# A nanobody against the putative protease YdeA from Clostridium

Target sequence: MKKEILVFIFDGYADWESAYICSELNGAETDYIVKTISIDKEPKVSMGGFRIIPDYSVIDHPKNFEMLLLIGGYAWSEQKNNAIKPVVEHAVQNHIHSSSNL

Starting nanobody, numbered sequentially along the chain: QVQLVESGGGLVQAGGSLRLSCTASGRTFDDYSVAWFRQAPGKEREFLATVRLSEGDMYYMDSVKGRFTISRDKGKNTVYLQMDSLKPEDTAVYYCTAVNSTTNERDYWGQGTQVTVSS

All structures here are computed, and every verdict on binding is a prediction drawn from the modelled interface, not a measurement.

## The CDR loops and the target's I59 to K63 stretch

D57Y, placed in the starting design, shifted predicted binding unfavorably. The binder's D57, in CDR2, had formed a salt bridge with target K63, whereas the tyrosine only grazed target P86. The variant apparently gave up a charge pair and got little for the ring.

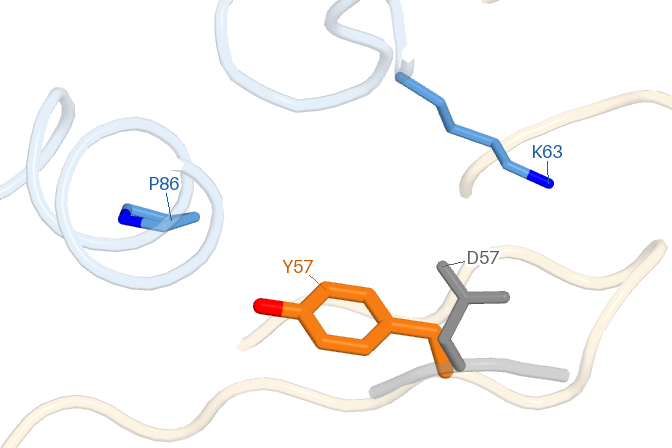
Binder edit D57Y with target K63 and P86, showing the old side chain in gray, the new one in orange and the target's residues in blue. In every panel, a dashed line is a polar contact in that particular model; a bond that most other predictions lack is treated as absent in the text.

With V99Y in place, the binder was predicted to bind far worse. V99, in CDR3, had rested against target S57 and I59, and the tyrosine variant could not be placed reliably on the target. A long aromatic side chain was probably too much for the space the valine filled.

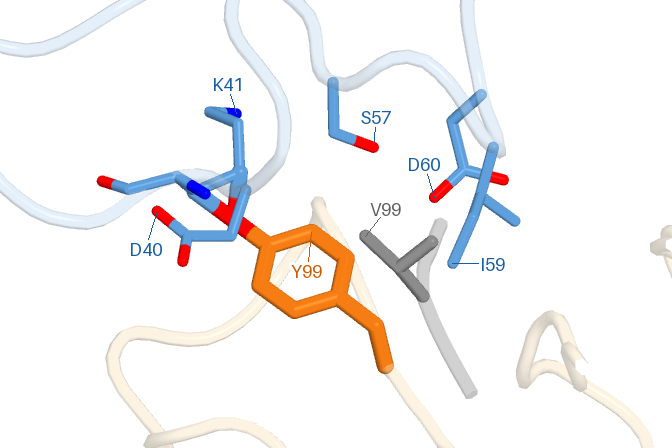
Binder edit V99Y with target D40, K41, S57, I59 and D60.

Predicted affinity for the A35R and T102S variant went down sharply. A35, in CDR1, had lain against target I59, while T102, in CDR3, had only brushed target D60. No dependable complex emerged. A large, charged arginine beside an isoleucine is the likelier culprit, but neither edit was tested alone.

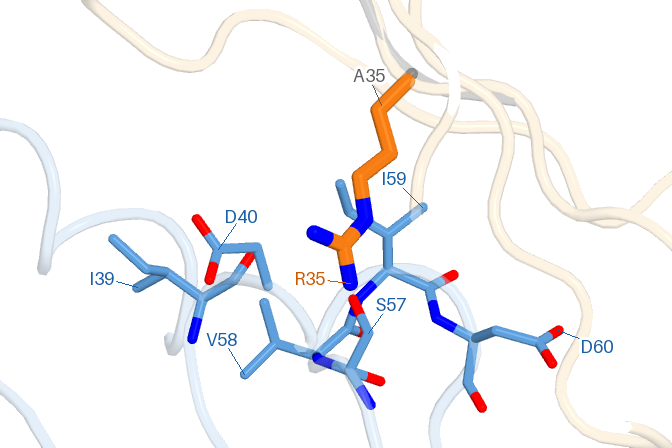
Binder edit A35R, laid onto the earlier design's pose, with target I39, D40 and S57 to D60.

## From the target's K41 loop to its P86 helix

Variant N104R behaved as an improved binder in the prediction and became the running best. N104, in CDR3, had made no lasting contact. The arginine lay against target Y56, and its backbone hydrogen-bonded to target K41, so a longer side chain seems to have helped engage this part of the loop.

Other contacts moved too. Binder T50 gained packing and a hydrogen bond at target I59, and binder E44 exchanged its hydrogen bond to target Q79 for contact with K80. Binder V99 and S101 lost their packing against target S57 and Y56, respectively.

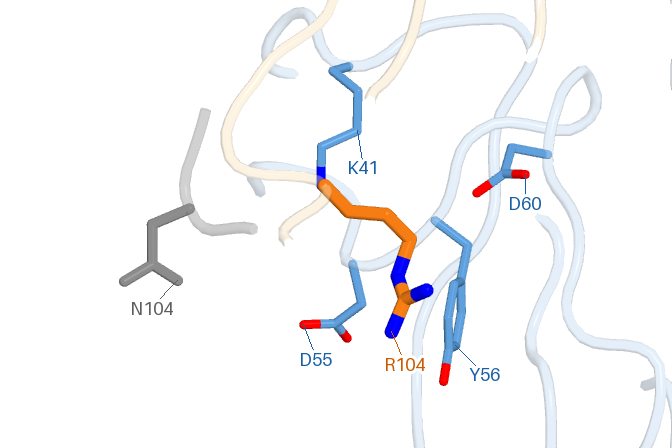
Binder edit N104R, with the old binder laid onto the new pose, beside target K41, D55, Y56 and D60.

Y59R was probably indistinguishable from the running best in predicted binding, and was not kept. The CDR2 tyrosine had covered target K85, P86 and E89 and hydrogen-bonded to E89. The arginine stayed on P86 but turned to target H61, lying against it and making a hydrogen bond. It looked like an even trade between side chains that can each offer both packing surface and a polar tip.

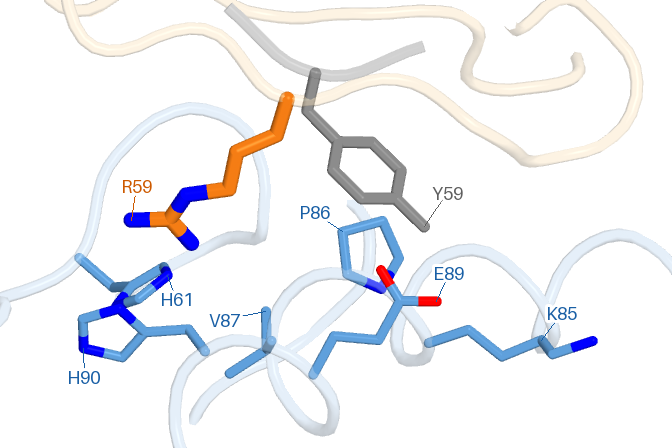
Binder edit Y59R with target H61, K85, P86, V87, E89 and H90.

## Around the target's D60 and its D40 to E42 loop

The complex with the binder bearing S33N, R52Y and E55D was predicted to be far looser than with the running best. S33, in CDR1, had hydrogen-bonded to target D60 and the backbone of I59. In CDR2, R52 had formed a salt bridge with target D60 and a hydrogen bond to the H61 backbone, and E55 had paired with target K63. The variant had no credible placement, and this result alone could not say which edit was responsible.

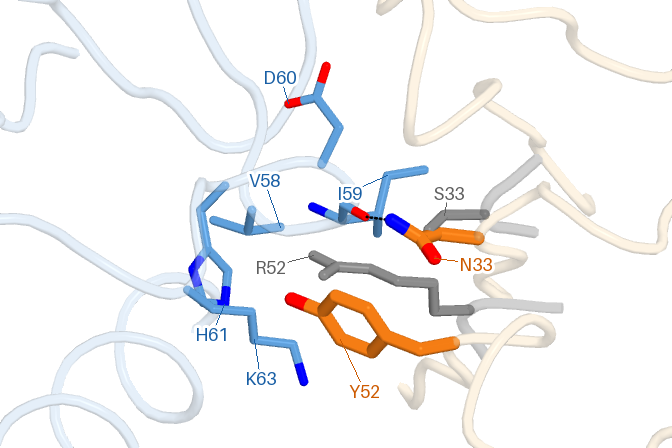
Binder edits R52Y and S33N with target V58 to H61 and K63.

D107L, introduced into the running best, shifted predicted binding very unfavorably. D107, in CDR3, had sat uncomfortably near the target's acidic D40 and E42, but it also leaned on target K41 and hydrogen-bonded to its backbone. With leucine, the model found no convincing complex. Removing the like charge was evidently not enough, perhaps because leucine's side chain cannot hydrogen-bond and suits this polar loop poorly.

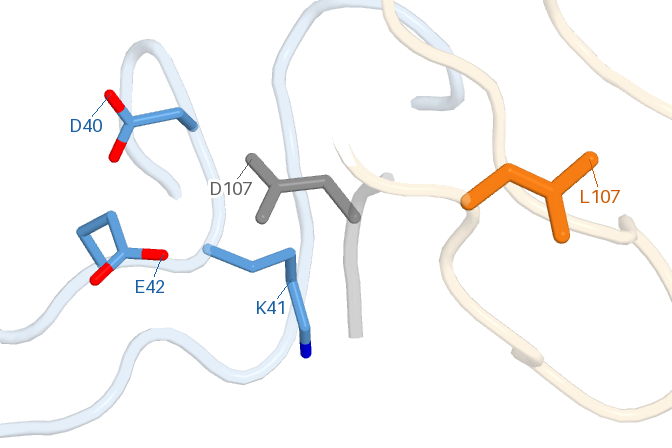
Binder edit D107L, laid onto the earlier design's pose, with target D40, K41 and E42.

With S33N alone, the binder was again predicted to bind far worse. The serine had fitted against target D60 while hydrogen-bonding to it and to the I59 backbone, and the asparagine variant did not dock reliably. Asparagine is polar too, so size or geometry was the likely problem. This edit was sufficient to explain the earlier triple variant's result, leaving R52Y and E55D unjudged.

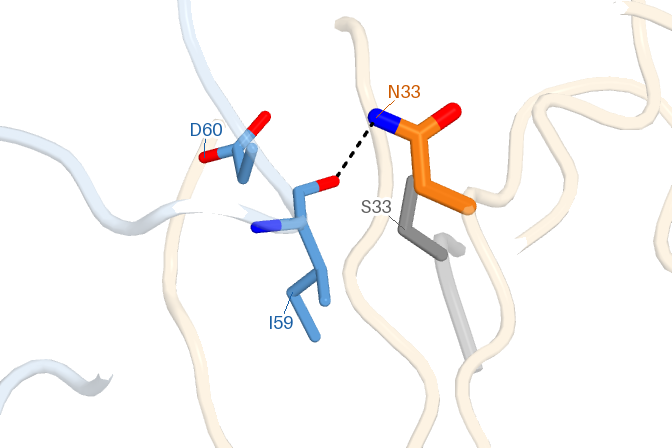
Binder edit S33N with target I59 and D60.

Predicted affinity for the E55D and D107Q variant went up, and it became the running best. Q107 kept the hydrogen bond to the target's K41 backbone, lay against D40 and K41, and added a hydrogen bond to target S57. Binder W109 also came into contact with target D40. The shorter binder D55, meanwhile, lost the salt bridge to target K63.

The contacts point to the glutamine, which shed the negative charge while remaining polar as leucine had not, although the edits were not separated.

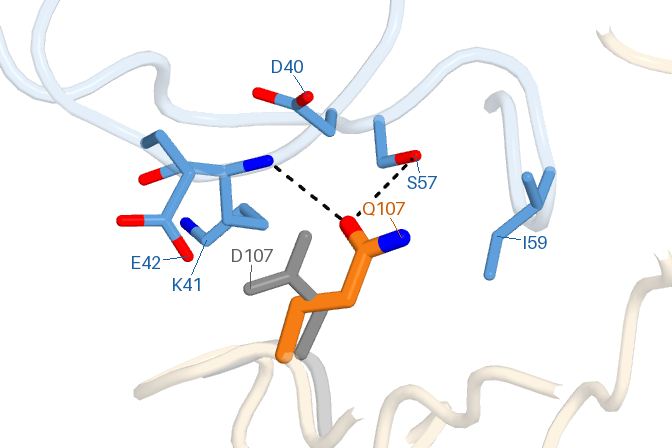
Binder edit D107Q with target D40, K41, E42, S57 and I59.

## CDR2 and the target's histidines

Variant R52Y, Y59R and V99I was modelled as an improved binder, and all three edits were carried forward. Y52 gave up the arginine's salt bridge with target D60 but kept the hydrogen bond to the H61 backbone. It lay against target D60 and K63 without putting a positive charge beside that lysine. R59 left target E89, hydrogen-bonded to H61 and H90, and rested on P86 and H90, though it brought its own charge near K63. I99, slightly larger than valine, reached target D60 as well as I59.

Binder D55 now formed a salt bridge with target K63, while binder Q107 lost its bond to target S57 and W109 left target D40. Y59R had been neutral by itself in an earlier background, so the gain may have come from the other edits or from the combination.

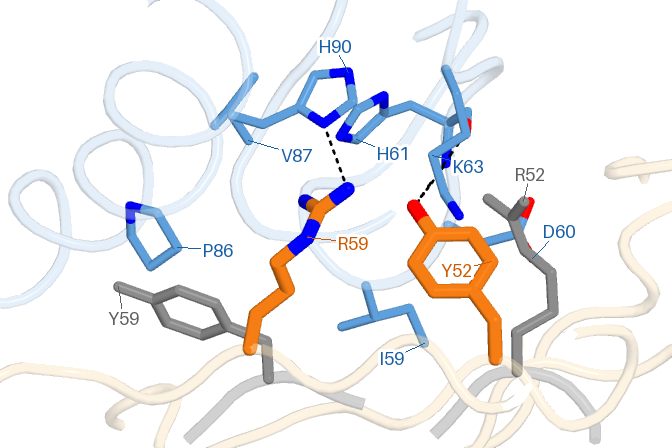
Binder edits Y59R and R52Y with target I59, D60, H61, K63, P86, V87 and H90.

The variant with R59H and S101Y was probably far looser than the running best, going by the prediction. H59 still touched target P86 but lost the arginine's hydrogen bonds to H61 and H90. In CDR3, Y101 leaned on target D60 where the serine had hydrogen-bonded to it. Binder S33 also lost its hold on D60, bonding to the target's I59 backbone instead. The weakened polar network plausibly explains the drop, though the blame cannot be divided between the edits.

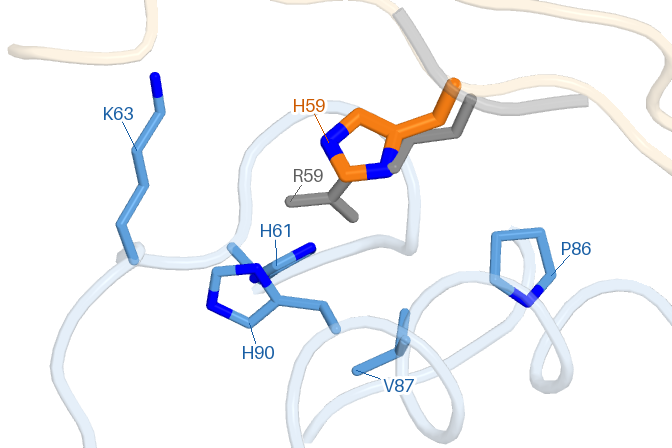
Binder edit R59H with target H61, K63, P86, V87 and H90.

## The binder's face over target I59 and D60

The complex with the binder bearing S33Q, D57N and A98R was expected to be much looser than with the running best. S33 had hydrogen-bonded to target D60, D57 had paired with target K63, and A98, in CDR3, had just reached target I59. The variant yielded no trustworthy structure. It enlarged two small residues and neutralized a salt-bridge partner, and any of these could have mattered.

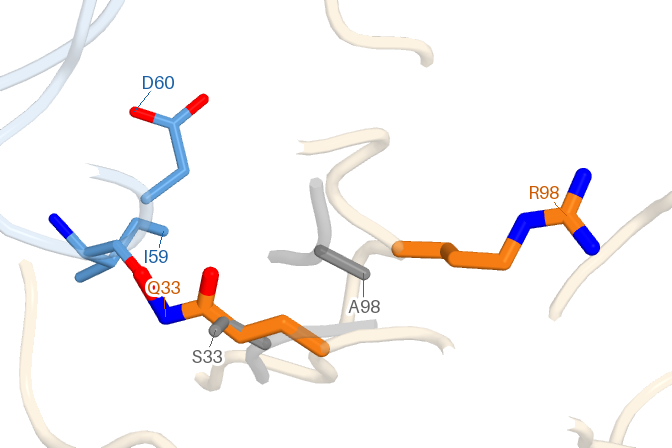
Binder edits S33Q and A98R with target I59 and D60.

A35M and Q107I, placed together in the running best, shifted predicted binding strongly for the worse. A35 had touched target I59, and Q107 had lain along target D40 and K41, bonded to the K41 backbone. The model could not settle on a complex. Methionine may have crowded I59, and isoleucine at 107 recalled the leucine result, but their effects were not isolated.

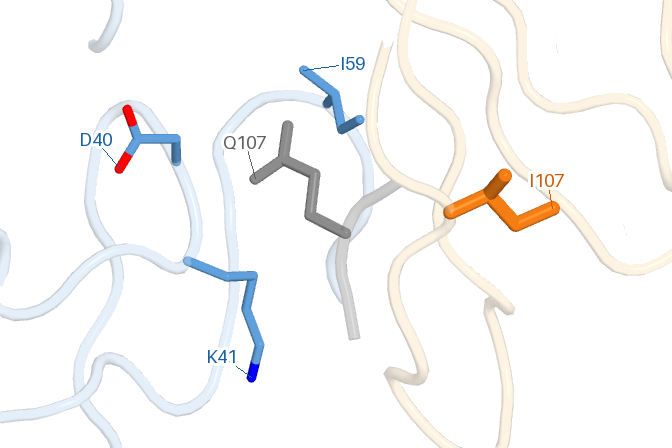
Binder edit Q107I, laid onto the earlier design's pose, with target D40, K41 and I59.

With S33R, Y52T and D55F in place, the binder was predicted to bind much more weakly. The edits removed the serine bonded to target D60, the tyrosine spanning target D60 to K63, and an aspartate paired with K63. No reliable binding mode remained. Arginine might seem a natural partner for D60, but the S33N result suggests that position 33 had little room for it.

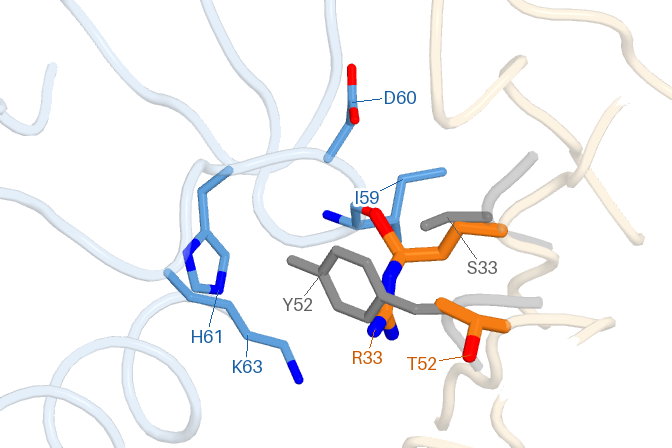
Binder edits Y52T and S33R with target I59, D60, H61 and K63.

## CDR2 and CDR3 on either side of target H61

Predicted affinity for the Y52E, R59N and R104H variant went down. E52 made only glancing contact with target K63, losing the tyrosine's packing and hydrogen bond. N59 scarcely reached target P86 and no longer engaged H61 or H90.

In the running best, R104 had by now spread over target Y56, H61 and P62 and formed a salt bridge with D60. H104 kept the contacts with target K41 and Y56 and hydrogen-bonded to D60, but did not reach H61 or P62. Together, the shorter side chains seem to have covered too little of the target.

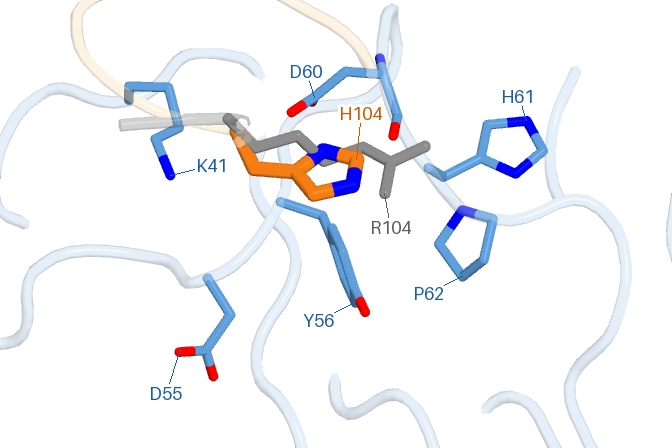
Binder edit R104H with target K41, D55, Y56, D60, H61 and P62.

Variant A35W, Y52L and R59Y came out as a severely compromised binder in the prediction. It put tryptophan where alanine had met target I59, and replaced the residues bonded to target H61 and H90. Its position on the target was left uncertain. Since tyrosine at 59 had been acceptable earlier, suspicion falls more on crowding at 35 or the loss of the ring at 52.

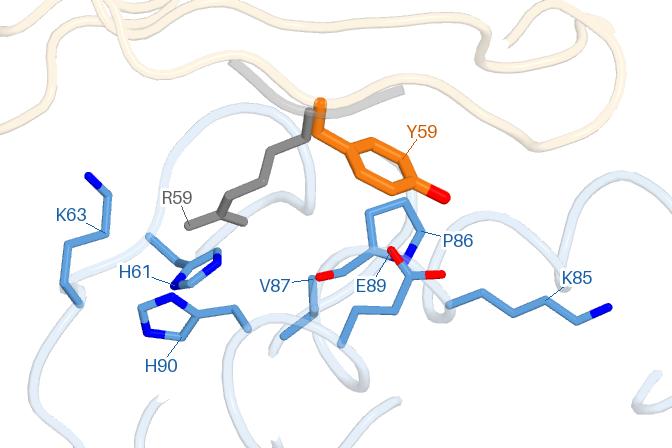
Binder edit R59Y, laid onto the earlier design's pose, with target H61, K63, K85, P86, V87, E89 and H90.

The combination of D57P, R104Y and E105M was predicted to be far looser than the running best. D57 and R104 had formed salt bridges with target K63 and D60, respectively, while E105, in CDR3, had only skimmed target K41. No well-defined complex was obtained. The new side chains could replace neither charge pair, and proline may also have distorted CDR2.

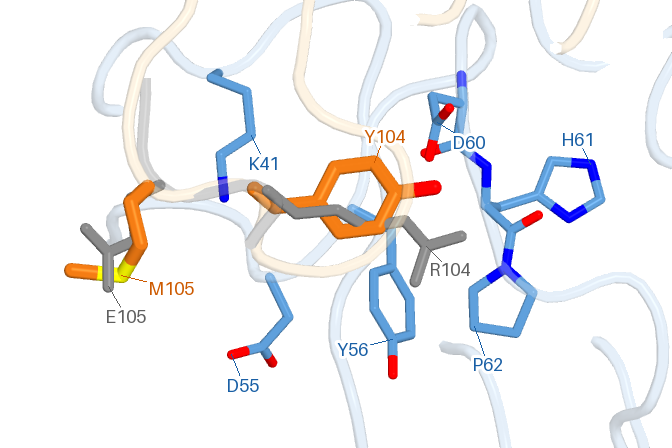
Binder edits R104Y and E105M, laid onto the earlier design's pose, with target K41, D55, Y56, D60, H61 and P62.

The complex with the binder bearing R59E and Q107R was likewise predicted to be much weaker. R59 had engaged target H61, P86 and H90, and Q107 had held target D40 and K41. The variant could not be docked with any certainty. Both new charges would face mixed surroundings, with target K63 and E89 near position 59 and K41 among the acids near 107, so simple charge matching does not explain the result.

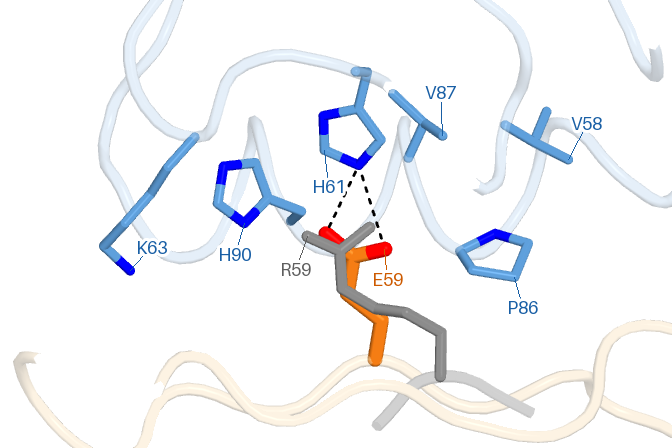
Binder edit R59E with target V58, H61, K63, P86, V87 and H90.

## The complex as a whole

The best design carried R52Y, E55D, Y59R, V99I, N104R and D107Q. It was predicted to bind far better than the start, with a confidently modelled interface.

Final sequence: QVQLVESGGGLVQAGGSLRLSCTASGRTFDDYSVAWFRQAPGKEREFLATVYLSDGDMRYMDSVKGRFTISRDKGKNTVYLQMDSLKPEDTAVYYCTAINSTTRERQYWGQGTQVTVSS

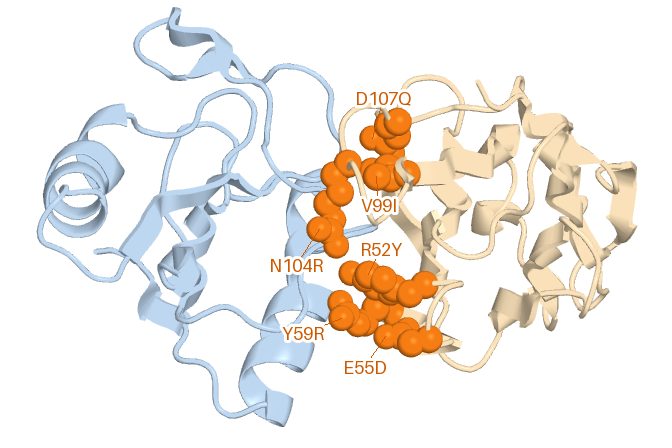
The whole final complex, with the target in pale blue, the binder in pale orange and the side chains that differ from the start as orange spheres.

The predictions favor a close fit around target I59 and D60. On the binder, A35, F37, F47, T50 and I99 surrounded I59, while S33, S101 and R104 supplied polar partners for D60. Serine at 33, alanine at 35 and a compact aliphatic residue at 99 were preferred.

Around that center, the predictions favor acidic binder residues at 55 and 57 facing target K63, and a tyrosine at 52 beside it. They favor a long arginine at 104 across target Y56, H61 and P62, and a neutral, polar glutamine at 107 against target D40 and K41. Binder position 59, facing the P86 helix, accepted tyrosine or arginine. The preferences for Y52, D55, I99 and Q107 rest on combined edits.

The clearest things to avoid, on these predictions, are a larger residue at binder position 33, a bulky aromatic at 99, leucine at 107 and loss of the acid at 57. Enlarging 35 also fared badly every time, though always alongside other edits.